# Tuning a minibinder against a bacterial thioredoxin family protein

The target is a thioredoxin family protein from Acidobacteriaceae.

Target sequence: MKVDVLYFKGCPNHMPAVEQVREALRTEGVEASVNEVEITDPVMAQELSFLGSPTIRVNGLDVEPEARGVQSFGFGCRTYTDINGRRSGLPSLASIRTAARESMQP

Starting minibinder: SLSREEVRRALEEIRRLLEEARAAEGLSAEDREKYELLREYVRLKREEVRERLRRIRAGEIGGSDADEERFYESSLDFLEMVEAQLREILQ

Predicted structure:
């Protein structure tokens, strides 16, 4: 299993996202490589289909199911909406855990 | 305000100069002056992009769509990041 954390330099949620990924993997008992990918400019953001910082992908699949069809790629911050409709700079721990569990299925 | 192609060209040059500045292990007085000028150039481009985006959102530019608006939003966020990085480097 491969988990990618895409971010831009100076994003305050970069390391919190990495920490949340590691907690989700530990809780699920899943072995995975965690890769931090710096998005350096708008061209790279387009090339990597970047929806904003941070973006978390498990085996290439965005942890937020609603985002998987979104095409508004670009450089910038990303906002997540939790189960209660509250906005955050991070996906929920539950979203990451669910993505990890689903990726273990053949 | 700048056209999309003019903005793209400016951002590519700014990206190159920022990477040069980030790779430096120390700054001479000449380098500091160069990157202070870059910071001012970035500030001016940020204002130009912001004005173009305002006009697109106000419907003042014909033929604009969501992709065009997203391009200027992405450009503005990048320029903000560049300004922040240059401030740290020049500190």
């Amino acid at each position: 299993m491969k988990v990618d954390v895409l971010y831009f330099k100076g994003c305050p949620n970069h390391m919190p996202a990495v920490e949340q990924v590691r907690e989700a993997l530990r809780t699920e008992g899943v072995e995975a490589s965690v890769n931090e990918v710096e998005i350096t400019d708008p061209v790279m953001a387009q090339e990597l289909s970047f929806l904003g910082s941070p973006t978390i992908r498990v085996n290439g699949l965005d942890v937020e199911p609603e985002a998987r069809g979104v095409q508004s790629f670009g450089f910038g911050c990303r906002t997540y909406t939790d189960i209660n409709g509250r906005r955050s700079g991070l996906p929920s721990l539950a979203s990451i855990r669910t993505a990890a569990r689903e990726s273990m299925q053949p | 305000s700048l056209s999309r192609e003019e903005v793209r060209r400016a951002l590519e040059e700014i990206r190159r100069l920022l990477e040069e500045a980030r790779a430096a292990e120390g700054l001479s007085a000449e380098d500091r002056e160069k990157y202070e000028l870059l910071r001012e150039y970035v500030r001016l481009k940020r204002e130009e992009v912001r004005e173009r985006l305002r006009r697109i959102r106000a419907g003042e530019i014909g033929g604009s769509d969501a992709d065009e608006e997203r391009f200027y939003e992405s450009s503005l966020d990048f320029l903000e990041m560049v300004e922040a990085q240059l401030r740290e480097i020049l500190q």

Nothing here was measured in the lab: every structure and binding effect is a computational prediction.

## Mutant 1: M81E and Q85Y

The forecast for M81E with Q85Y is a large drop in binding. Both changes sit on the binder's third helix, where M81 rests against the target's F75 and Q85 against its K9. With them in place, the model cannot dock the binder with confidence.

Glutamate puts a charge where methionine offered a greasy partner for an aromatic ring, which is plausibly costly. The bulkier tyrosine could also be responsible. We keep the starting sequence as our working design.

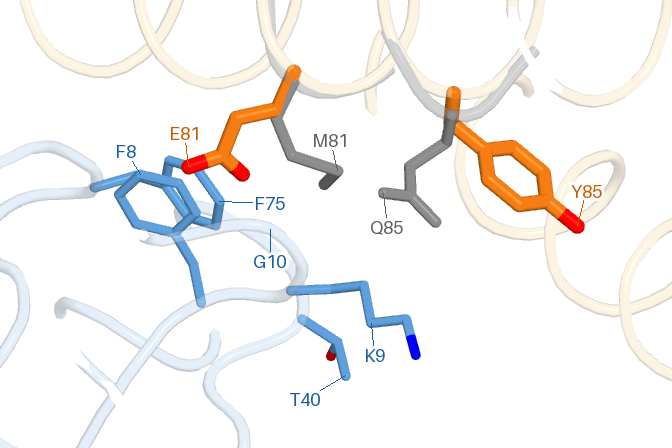
M81E and Q85Y laid onto the starting pose near target F8, K9 and F75, with old side chains in gray, new ones in orange and target residues in blue. Only one of the repeated predictions is pictured each time, with dashes for its possible hydrogen bonds; some don't hold up in repeat predictions, and the text doesn't count them.

## Mutant 2: M81W

Introduce M81W and you get a decline in predicted binding. Tryptophan keeps methionine's contact with target F75, extends to F8 and K9, and hydrogen bonds to the K9 backbone. Meanwhile, the binder's Q85, a helical turn away, loses its own contact with K9.

The big ring may displace its neighbor, though that hardly settles why the new interactions fail to pay off in this setting. A richer set of contacts need not mean a better design. The working design keeps M81.

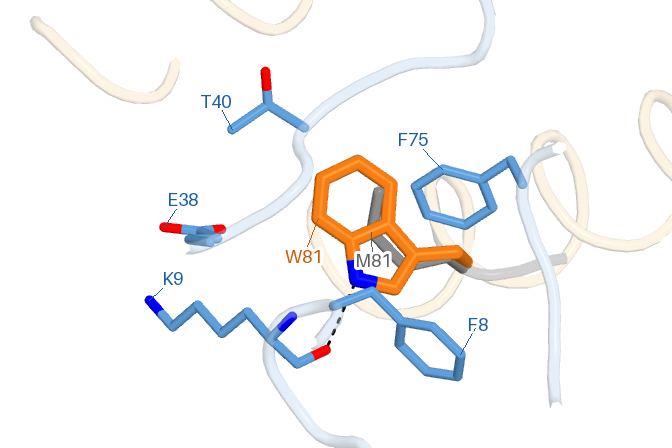
M81W beside target F8, K9 and F75.

## Mutant 3: E19A, R70F and Q85T

The mutant with E19A, R70F and Q85T seems, in the model, to bind far less strongly than the working design. Originally, E19 on the first helix grazes target T40, while on the third helix R70 lies against target G74 and Q85 against K9.

Long polar side chains give way to two short ones and a rigid ring, and no reliable arrangement of the complex emerges. We cannot tell which change does the damage, and all three are dropped.

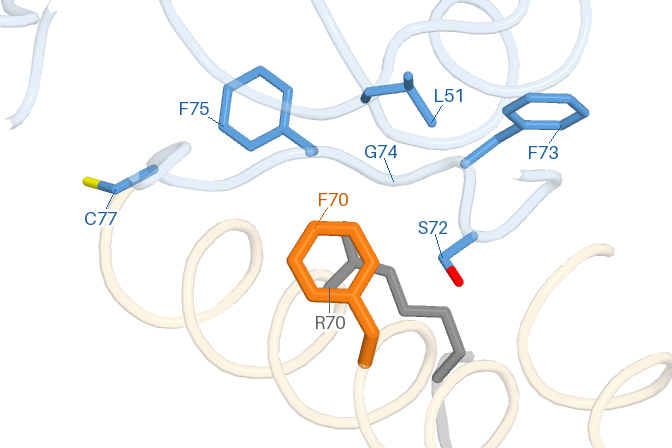
R70F near target S72, F73 and G74.

## Mutant 4: R15K

Carrying R15K, the binder is predicted to bind better than the working design. On the first helix, R15 touches target D41 without forming a salt bridge. Lysine keeps the contact and makes the bridge. Elsewhere, binder R70 gains a hydrogen bond to the backbone of target F73, and binder M81 reaches target F8.

Both side chains are positive, so the difference is probably geometric: lysine's compact tip may meet the carboxylate more easily than arginine's broad one. R15K joins the working design.

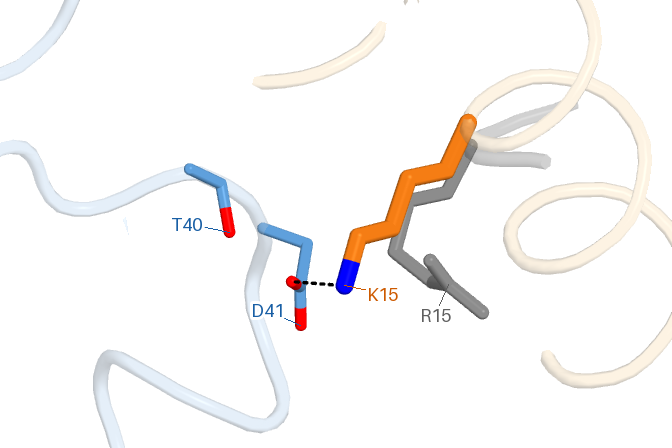
R15K next to target T40 and D41.

## Mutant 5: D77P

In the computational screen, D77P is predicted to weaken binding sharply. D77 sits within the third helix, against target F75 and G76. With proline there, the binder's placement becomes uncertain.

Proline lacks the backbone NH that a helix needs for hydrogen bonding, and it tends to introduce a kink. It likely distorts the helix that supplies most of the interface. We leave it behind.

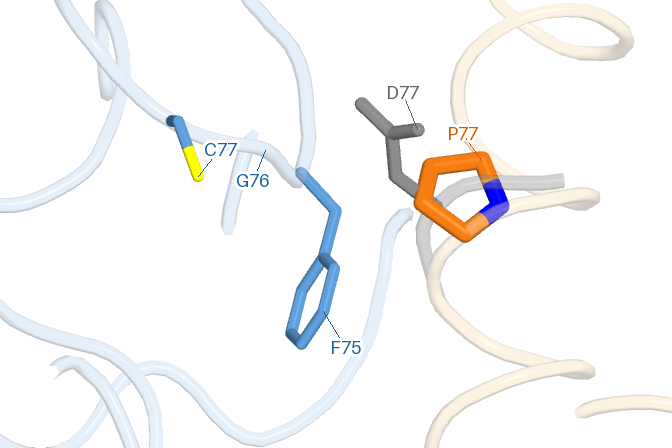
D77P alongside target F75, G76 and C77.

## Mutant 6: R70K, S74Q and D77Q

For R70K, S74Q and D77Q together, the predicted change in binding is a steep decrease. These binder positions follow one face of the third helix along a target loop. R70 contacts F73 and G74 and hydrogen bonds to the F73 backbone. S74 nestles against G74 and hydrogen bonds to the F75 backbone, and D77 touches F75 and G76.

The mutant yields no trustworthy docked structure. One suspect is S74Q, since a small serine lying close to the target's main chain may leave no room for glutamine, but this mutant does not isolate it. The working design stands.

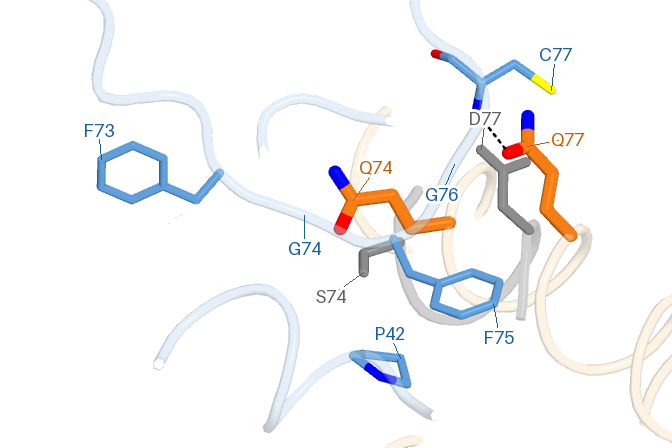
S74Q and D77Q along the target loop from F73 to C77.

## Mutant 7: D77F, M81W and E83I

With D77F, M81W and E83I, predicted affinity goes up. Where aspartate touched only target F75 and G76, the binder's F77 also reaches F8 and C77. W81 retains methionine's contacts with F8 and F75 and adds a hydrogen bond to the target's K9 backbone. Position 83, also on the third helix, makes no lasting contact before or after.

Rings on successive helical turns now share the target's F8 and F75, a sensible match for a hydrophobic patch. Yet M81W alone lowered predicted binding in mutant 2, so its value may depend on its surroundings, which now also include K15. The gain belongs to the set, and all three changes enter the working design.

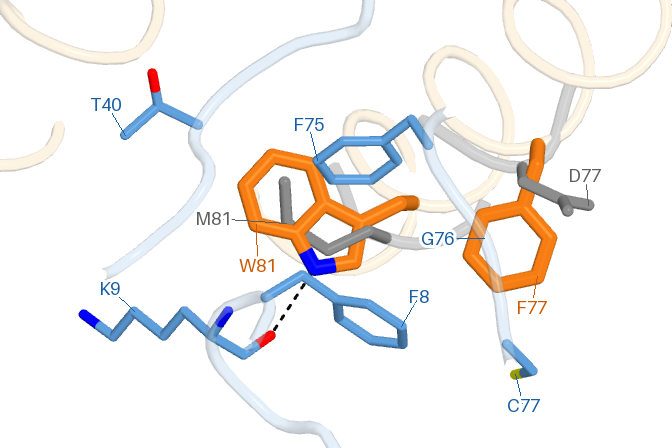
M81W and D77F facing target F8, K9, F75, G76 and C77.

## Mutant 8: F77W

Put in F77W and the result is a large decline in predicted binding. Tryptophan still touches target F75, G76 and C77, but loses the contact that phenylalanine makes with target F8.

The larger ring may be unable to settle in the same orientation beside the binder's W81. Shape seems to matter here beyond simply being aromatic. F77 stays.

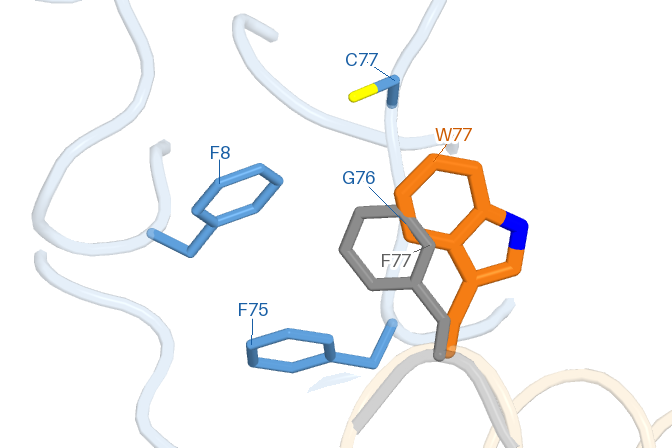
F77W among target F8, F75, G76 and C77.

## Mutant 9: K15M

It appears that the K15M mutant binds much less strongly than the working design, going by the prediction. Methionine resembles lysine in length but has no charge. It loses the salt bridge to target D41 and makes no steady contact in its place.

The whole binder also shifts, breaking the salt bridge from its R22 to target E38 and the hydrogen bond from its S74 to the target's F75 backbone. This suggests that K15 helps position both contacting helices, and we keep it.

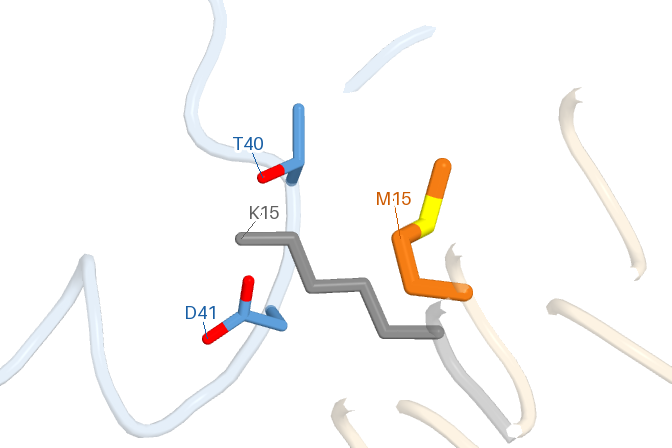
K15M near target T40 and D41.

## Mutant 10: F77T and W81M

With F77T and W81M on board, the binder is expected to bind far worse than the working design. T77 still touches target F8, F75 and G76, but not C77. M81 holds on to F75 alone, giving up F8 and the hydrogen bond to the K9 backbone. New contacts from binder S74 to target F75 and from binder Q85 to target K9 do not make up the difference.

Removing both rings probably leaves the hydrophobic patch poorly covered, although we cannot divide the loss between them. Neither change is kept.

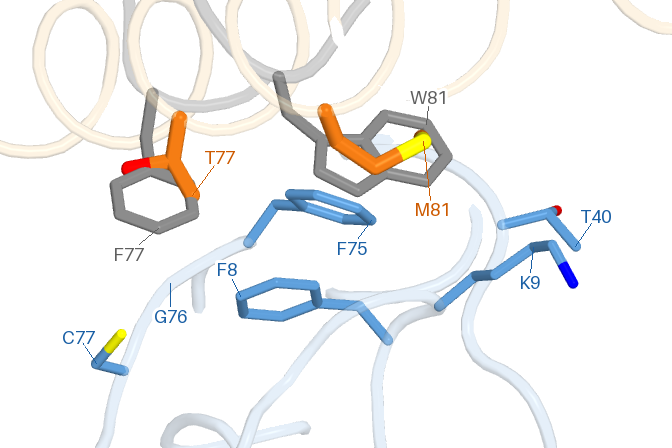
F77T and W81M opposite target F8, K9, F75 and C77.

## Mutant 11: L11V, S75N and F78I

The screen predicts that L11V, S75N and F78I together weaken binding greatly. All three positions face P42, on a target helix. The binder's L11 leans on it from the first helix, S75 brushes it from the third, and F78 contacts it along with target D41 and F75.

The model finds no convincing way to seat this mutant. Valine and isoleucine are smaller, branch near the backbone and may leave gaps around the proline, while asparagine adds polar bulk nearby. Any of these could contribute, and we discard the set.

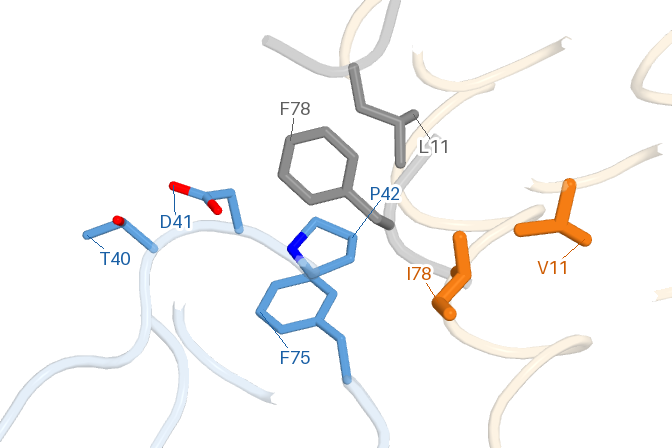
F78I and L11V around target D41, P42 and F75.

## Mutant 12: R70K

For R70K, the computed binding is essentially unchanged. In the current working design, R70 lies against target S72 and hydrogen bonds to its backbone. Lysine preserves the contact but not the bond.

That bond apparently contributes little, and the result makes R70K a less likely cause of the drop in mutant 6. With nothing gained, we retain arginine.

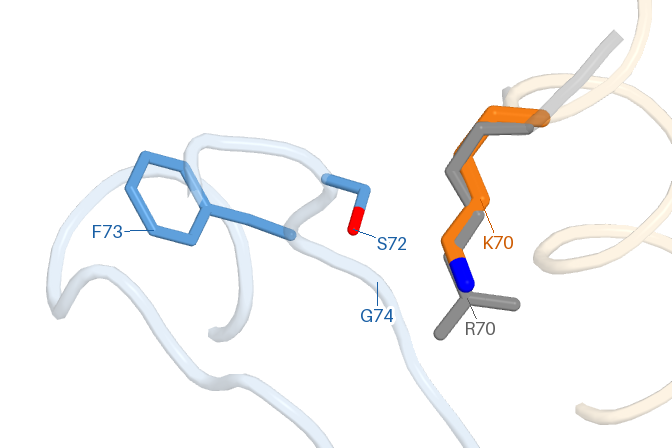
R70K beside target S72, F73 and G74.

## Mutant 13: L11F

For L11F, the predicted affinity points down. Leucine and phenylalanine both touch target P42, so the contacts do not explain the loss. The larger, flatter side chain may fit less comfortably between the binder's helices and the proline. L11 remains.

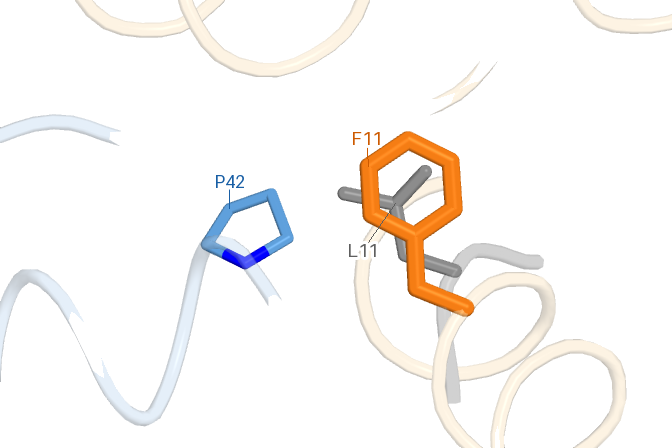
L11F against target P42.

## Mutant 14: R70I, S74L and F78D

Introduce R70I, S74L and F78D and predicted binding falls a long way, with no dependable model of the complex. The new side chains cannot make the hydrogen bonds that binder R70 and S74 form with the backbone of target S72 and F75, and leucine may crowd target G74.

F78D also replaces a ring lying against target D41, P42 and F75 with a negative charge, which could repel D41. These possible causes cannot be separated. The working design is unchanged.

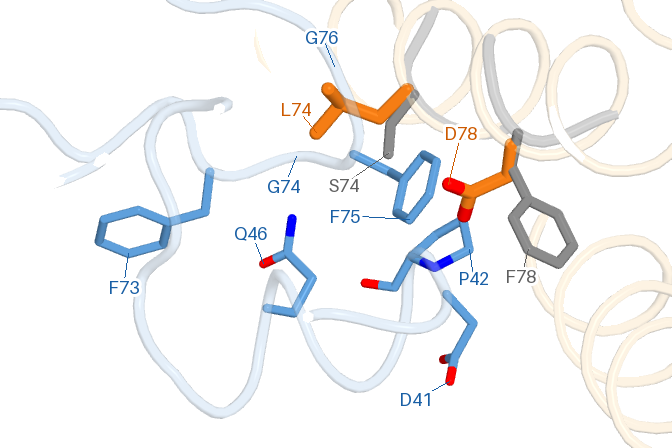
F78D and S74L laid onto the working design's pose near target D41, P42, G74 and F75.

## Mutant 15: E12V and R46A

It seems that the mutant with E12V and R46A binds more strongly than the working design, at least in the model. Position 12 is on the binder's first helix and position 46 on its second. Neither has a persistent contact with the target, before or after.

The contacts therefore offer no explanation. Removing two charged side chains might subtly affect the fold or its electrostatics, but that is a guess. Both changes go into the working design.

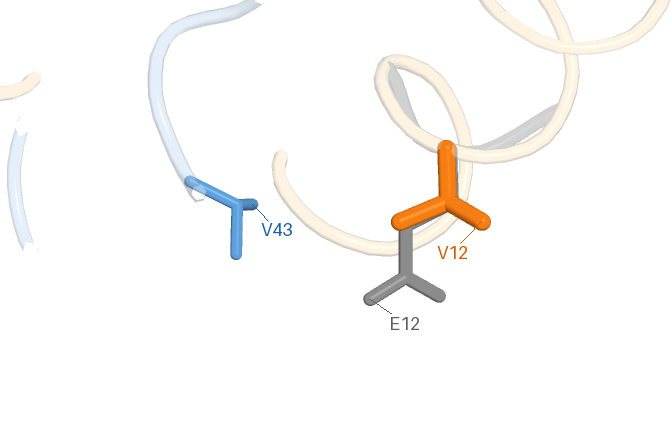
E12V with target V43.

## Mutant 16: R8I and F78H

Carrying R8I and F78H, the binder is predicted to bind far worse than the working design. Position 8, on the first helix, stays out of steady contact with the target. H78 touches the same target residues as F78, namely D41, P42 and F75, while binder R70 loses its contact with target S72.

Histidine is more polar than phenylalanine and may suit the proline and aromatic ring less well. Still, the contacts barely differ, and R8I could be acting indirectly. We keep neither change.

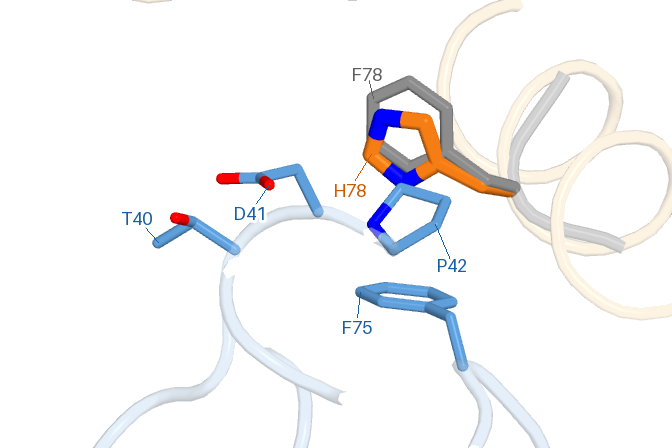
F78H beside target D41, P42 and F75.

## The final design

The best design overall is mutant 15, which carries E12V, R15K, R46A, D77F, M81W and E83I. It is predicted to bind far better than the starting sequence, and its interface is modelled with confidence.

Final sequence: SLSREEVRRALVEIKRLLEEARAAEGLSAEDREKYELLREYVRLKAEEVRERLRRIRAGEIGGSDADEERFYESSLFFLEWVIAQLREILQ

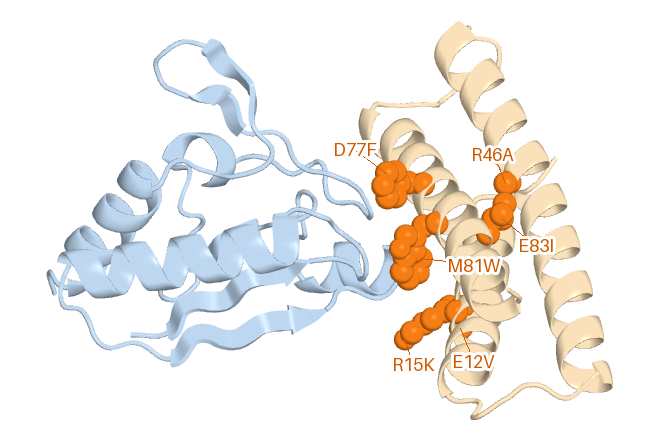
The final complex, with the target in pale blue, the binder in pale orange and side chains that differ from the start as orange spheres.

## What this target wants

The predictions favor aromatic side chains on the binder's third helix, covering the target's F8 and F75. Phenylalanine suits position 77 far better than tryptophan. Tryptophan at 81 adds a hydrogen bond to the target's K9 backbone, but is favored only as part of a set that includes F77. Binder F78 and L11 cover target P42, and every mutant altering either is predicted to bind less well.

On the first helix, the models favor lysine at 15, paired with target D41, over arginine or methionine. Binder R22 bridges to target E38 despite the nearby positive K9, though it is never varied. A small hydrogen-bonding residue appears to suit position 74, where serine meets the target's F75 backbone, but its replacements all come with other changes. Position 70 accepts arginine or lysine.

The predictions argue against proline within the third helix, losing the charge at 15, enlarging the side chain at 11 or going beyond phenylalanine at 77. More tentatively, they discourage bulk at 74 and acidic or polar replacements for the hydrophobic residues at 78 and 81.